How does a binder grip a surface that is mostly grease? On this ketosteroid isomerase-related protein from Actinomycetes, the site is rich in leucines, alanines and aromatic rings, with scattered polar groups. A nanobody must cover those nonpolar shapes without crowding them or leaving buried polar atoms unpartnered. All structures and binding outcomes here come from computation, not experiment.

Target sequence: MRDDVGMHPNEELIHRFYAALNDQDAETMGACYSDAATFTDPAFGRLTAAEVRGMWSMLLGRARDLRADVSGVRADDDTGAAHWDAHYLFGAHRVHNSIDASFRFRDGLIVEHEDVFDWPRWAGQALGLAGRLLGRTSYLHEKARSTARQQLDAYLASH

Starting nanobody: QVQLQESGGGLVQPGGSLRLSCAASGSLSDGDILGWYRQDPGKGRELVALIVGDGSALYAGSVKGRFTISRDNAKNTVYLEMSSLKPEDTAVYYCNALRFEDFLDLKEFWGQGTQVTVSS

At the start, the binder's CDR3 loop lies against target residues including F44, F90, W122 and A144, while CDR1 and CDR2 meet target L133, L134 and Y139. Each variant is made from, and compared with, the running best.

Binder F100 rests against target L140, K143, A144 and T147, so what follows from F to A at position 100? Predicted binding is reduced, and F100 stays. No reliable pose emerges, but a methyl group probably fills too little of the space the ring leaves.

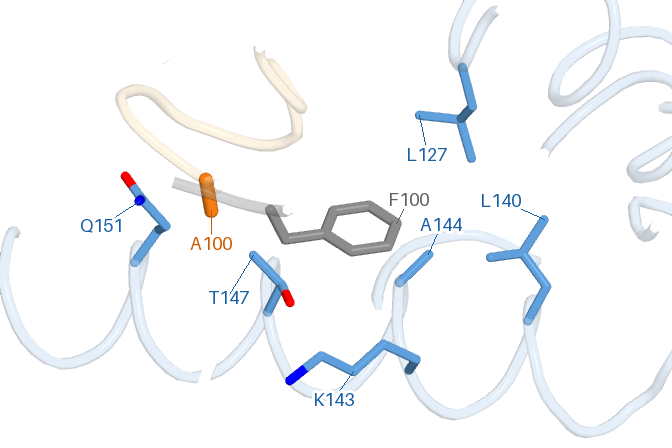
F to A at position 100, with the old side chain gray, the new one orange, and target residues including L140, K143 and A144 blue. Here and below, any dashes link polar atoms that lie close in one sampled model; the text goes by what most predictions agree on, which may be fewer bonds.

What about V to L at position 52, where the valine touches target Y139? The predicted effect is positive, and L52 joins the running best. The longer side chain keeps Y139 and reaches target L134, which likely helps. Binder G31 also gains a backbone hydrogen bond to target K143.

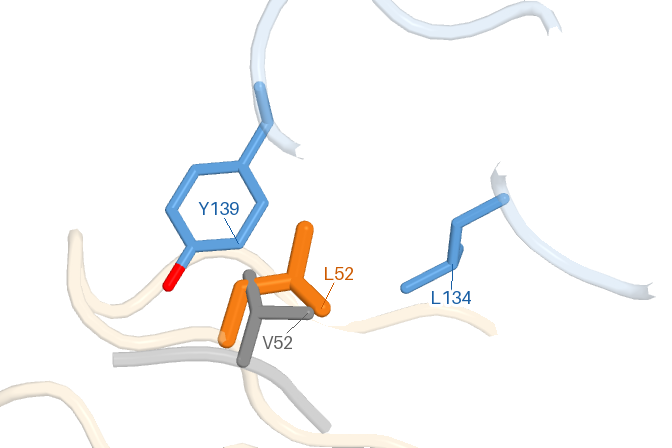
V to L at position 52, beside target L134 and Y139.

With that leucine on target L134 and Y139, and binder F100 now also touching target L127, how do L to I at position 52 and F to I at position 100 fare together? Predicted binding is greatly reduced, and neither is kept. The pose is too uncertain to interpret, and neither replacement can be blamed alone.

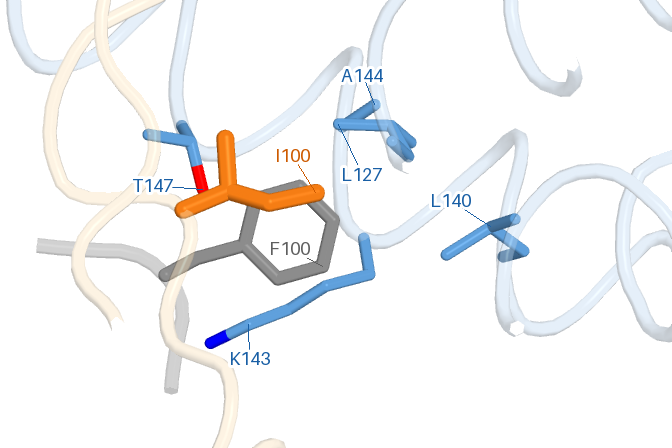
F to I at position 100, near target L127, L140 and A144.

Binder D54 lies on target Y139, and binder L106 on target L127. What comes of D to N at position 54 with L to G at position 106? The pair is predicted to strengthen binding and is carried forward. N54 still meets Y139, G106 only grazes target F90 and G91, and binder F103 gains target A43 and W122. Glycine may let CDR3 resettle, though losing the charge at 54 could also matter.

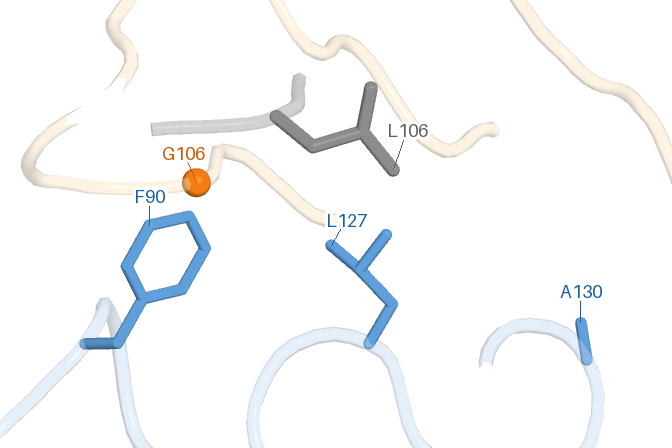
L to G at position 106, near target F90, L127 and A130.

How does L to R at position 58 affect a contact with target L133 and L134? Predicted binding is reduced, so leucine remains. Arginine holds only L133, and binder G31 and F100 lose their contacts with target K143. The cost may lie in this wider loosening.

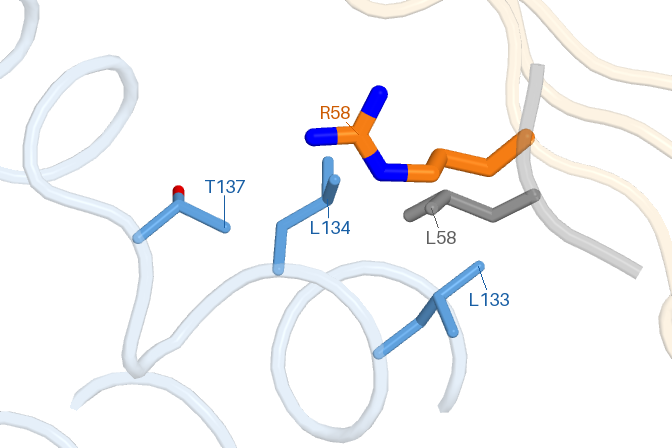
L to R at position 58, beside target L133, L134 and T137.

Binder F103 touches target A43, F44, W122 and A148, and its backbone hydrogen-bonds to target Q151. What does F to P at position 103 do? Predicted binding is improved, making this the running best. Proline keeps A43 and F44, and the backbone bond moves to target Y88. Its ring restricts the backbone, perhaps favoring a loop shape that suits this hollow.

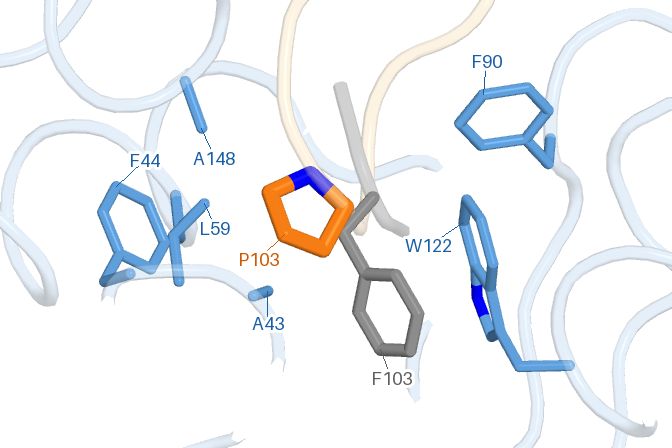
F to P at position 103, near target A43 and F44, with the old binder overlaid on the new pose.

Binder L98 sits on target L127, while binder E101 hydrogen-bonds to target Q151. What if L to Q at position 98 accompanies E to L at position 101? The predicted effect is positive, and both are kept. Q98 stays on L127, L101 brushes target R62, T147, A148 and Q151, and binder D30 gains a backbone hydrogen bond to target Y139. These contacts do not reveal which replacement helps.

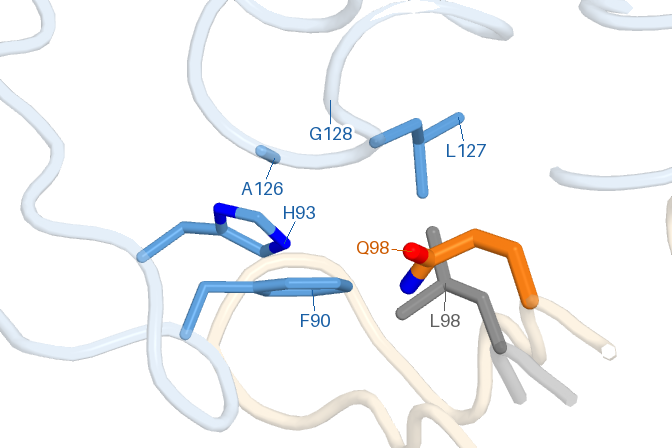
L to Q at position 98, near target F90, H93 and L127.

Binder D102 lies against target M58 and L59 and forms a salt bridge with target R62, while binder P103 holds target A43, F44 and Y88. How do D to S at position 102 and P to S at position 103 turn out? They are predicted to weaken binding sharply and are dropped. The pose shifts, leaving both serines skimming target T147 and Q151. Together, these small polar residues seem unable to anchor the loop.

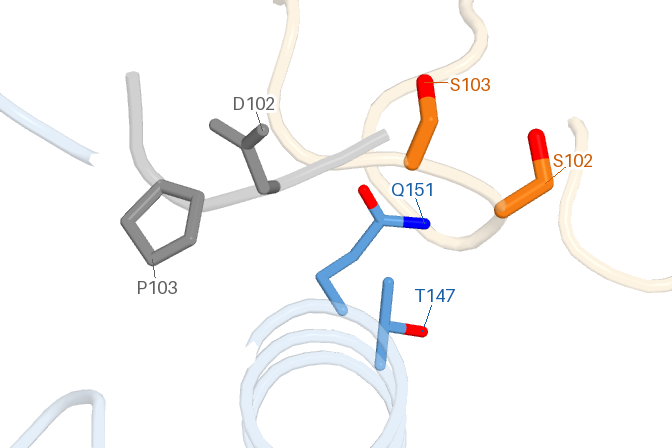
D to S at position 102 and P to S at position 103, near target T147 and Q151, with the old binder overlaid on the new pose.

Binder N54 touches target Y139 and makes a backbone hydrogen bond to it, and binder G106 hardly reaches target F90 and G91. What of N to S at position 54 with G to I at position 106? The predicted effect is strongly negative, so the running best stands. No dependable pose results. Isoleucine might crowd the loop, but the serine's share is unknown.

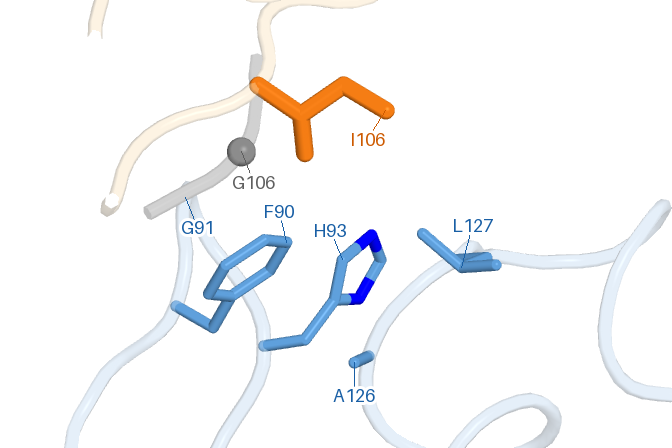
G to I at position 106, near target F90, G91 and H93.

What happens with D to G at position 102 alone, removing the side chain that meets target M58, L59 and R62? Predicted binding is reduced, and aspartate stays. Glycine merely grazes target F90. Binder D105 takes over the R62 salt bridge, so lost packing or added flexibility is the likelier cost.

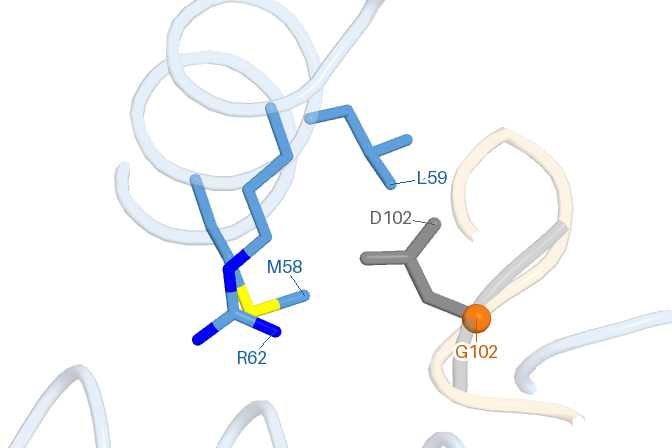
D to G at position 102, near target M58, L59 and R62.

And P to F at position 103, restoring the original residue where proline meets target A43, F44 and Y88? This variant is predicted to weaken binding greatly and is set aside. Phenylalanine keeps those partners and adds target W119, W122, A144 and A148, but binder D102 loses target M58. Loop shape may matter more here than extra contact.

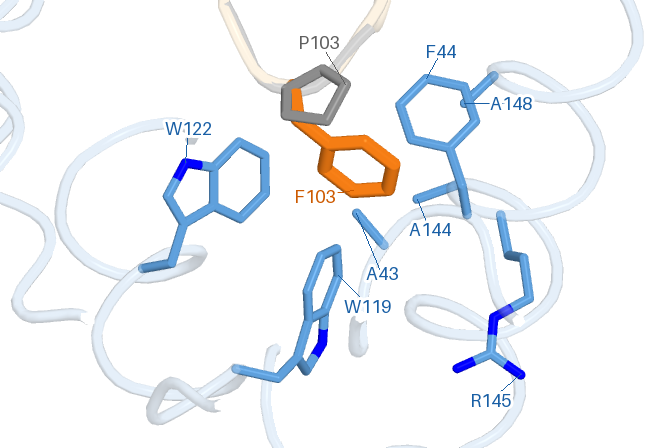
P to F at position 103, among target A43, F44, W119 and W122.

Binder G31 scarcely meets target K143, so what does G to K at position 31 bring? The predicted effect is negative, and glycine is retained. Lysine lies along target K143 and T147 and hydrogen-bonds to target Q150, but binder D30 loses its backbone bond to target Y139. That loss, or the neighboring positive charges, may outweigh the gains.

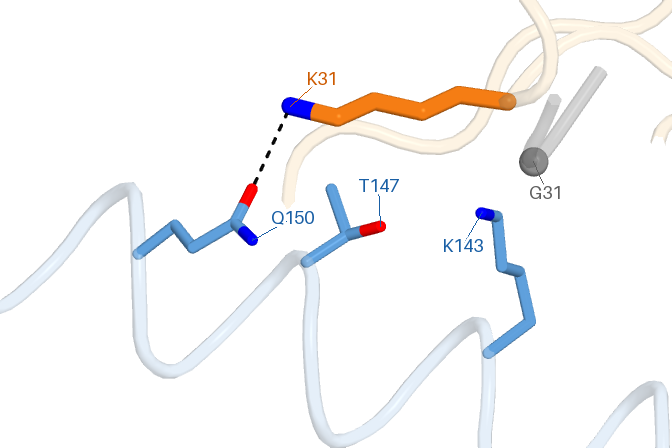
G to K at position 31, beside target K143, T147 and Q150.

Binder F100 now contacts target F90, W122, A144, T147 and A148. How does F to I at position 100 fare by itself? Predicted binding is improved, and I100 enters the running best. Isoleucine fits against target F90, W122, L127 and A144, while binder Q98 and L101 gain hydrogen bonds to the backbones of target L127 and A148, respectively. A smaller hydrophobe may let the loop seat closer. The earlier variant containing I100 had different surroundings and also altered position 52.

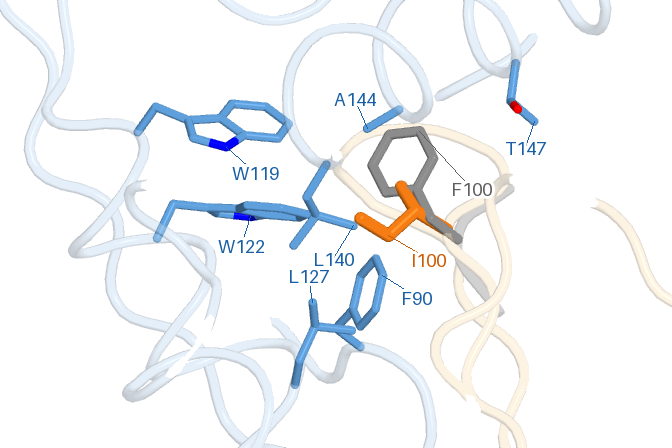
F to I at position 100, among target F90, W122, L127 and A144.

With binder D102 still on target M58 and L59 but no longer in a salt bridge, what does D to T at position 102 change? Predicted binding is essentially unchanged, and D102 stays. Threonine keeps both partners and adds target Q151, suggesting that charge is dispensable here.

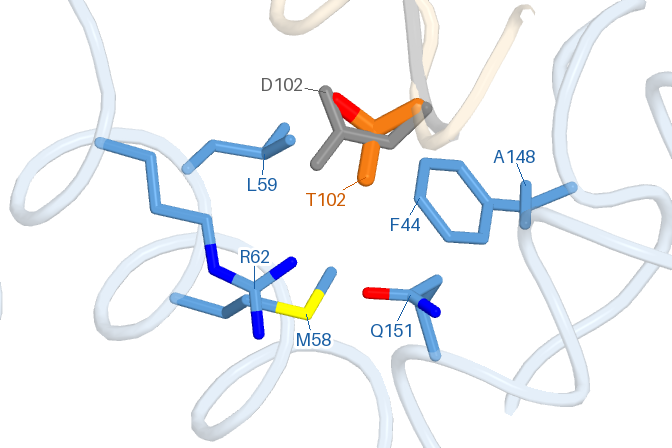
D to T at position 102, near target M58, L59 and Q151.

Does S to I at position 56 matter, where serine has no consistent target partner? The predicted effect is about neutral, and serine remains. Isoleucine finds no steady partner either, which probably explains the result.

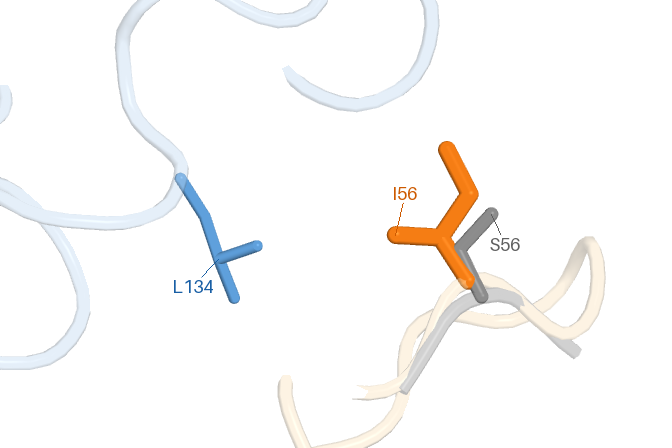
S to I at position 56, with target L134.

Binder L58 still rests on target L133 and L134. What does L to R at position 58 do in this setting? Predicted binding is roughly unchanged, and the replacement is not adopted. Arginine now reaches both leucines, presumably with its hydrocarbon stem, so its cost appears to depend on the surrounding interface.

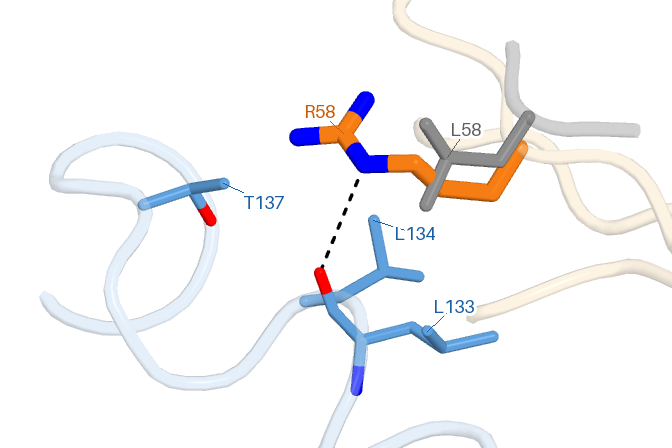
L to R at position 58, near target L133, L134 and T137.

Binder Q98 touches target L127 and hydrogen-bonds to its backbone, while binder P103 meets target A43 and F44 and makes backbone bonds to target Y88 and W122. What follows from Q to L at position 98 with P to S at position 103? Predicted binding is greatly reduced, and both are discarded. The pose moves, with L98 just brushing target L127 and A130, and S103 target T147 and Q151. Both variants carrying S103 shift, which points to losing proline without isolating it.

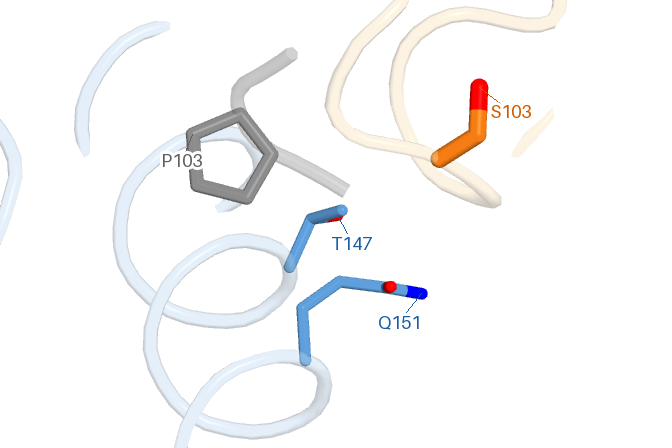
P to S at position 103, near target T147 and Q151, with the old binder overlaid on the new pose.

The overall best carries L52, N54, Q98, I100, L101, P103 and G106. Its predicted binding is greatly improved over the start, and its interface is modelled with confidence.

Final nanobody: QVQLQESGGGLVQPGGSLRLSCAASGSLSDGDILGWYRQDPGKGRELVALILGNGSALYAGSVKGRFTISRDNAKNTVYLEMSSLKPEDTAVYYCNAQRILDPLDGKEFWGQGTQVTVSS

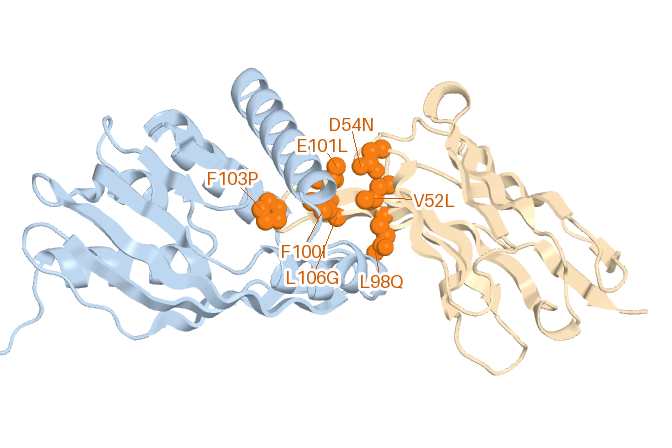
The final complex, with the target pale blue, the binder pale orange and side chains that differ from the start as orange spheres.

The predictions favor a compact, largely nonpolar CDR3 secured by hydrogen bonds involving the backbone. Binder position 103 does best with proline against target A43 and F44, and position 100 with a substantial hydrophobe, isoleucine in the final loop, against target F90 and W122. Position 102 accepts aspartate or threonine on target M58 and L59. Binder Q98, L101 and G106 suit this arrangement, though each arrives in a paired replacement. In CDR2, the predictions favor leucine at 52 spanning target L134 and Y139, supported by binder N54 on Y139 and binder L58 on target L133 and L134.

They disfavor alanine at binder position 100, glycine at 102, phenylalanine at 103 and lysine at 31, along with the pairs containing serine at 103 or isoleucine at 106. Arginine at 58 is neutral at best. On this surface, how the loop fits appears to count for more than how much a single side chain touches.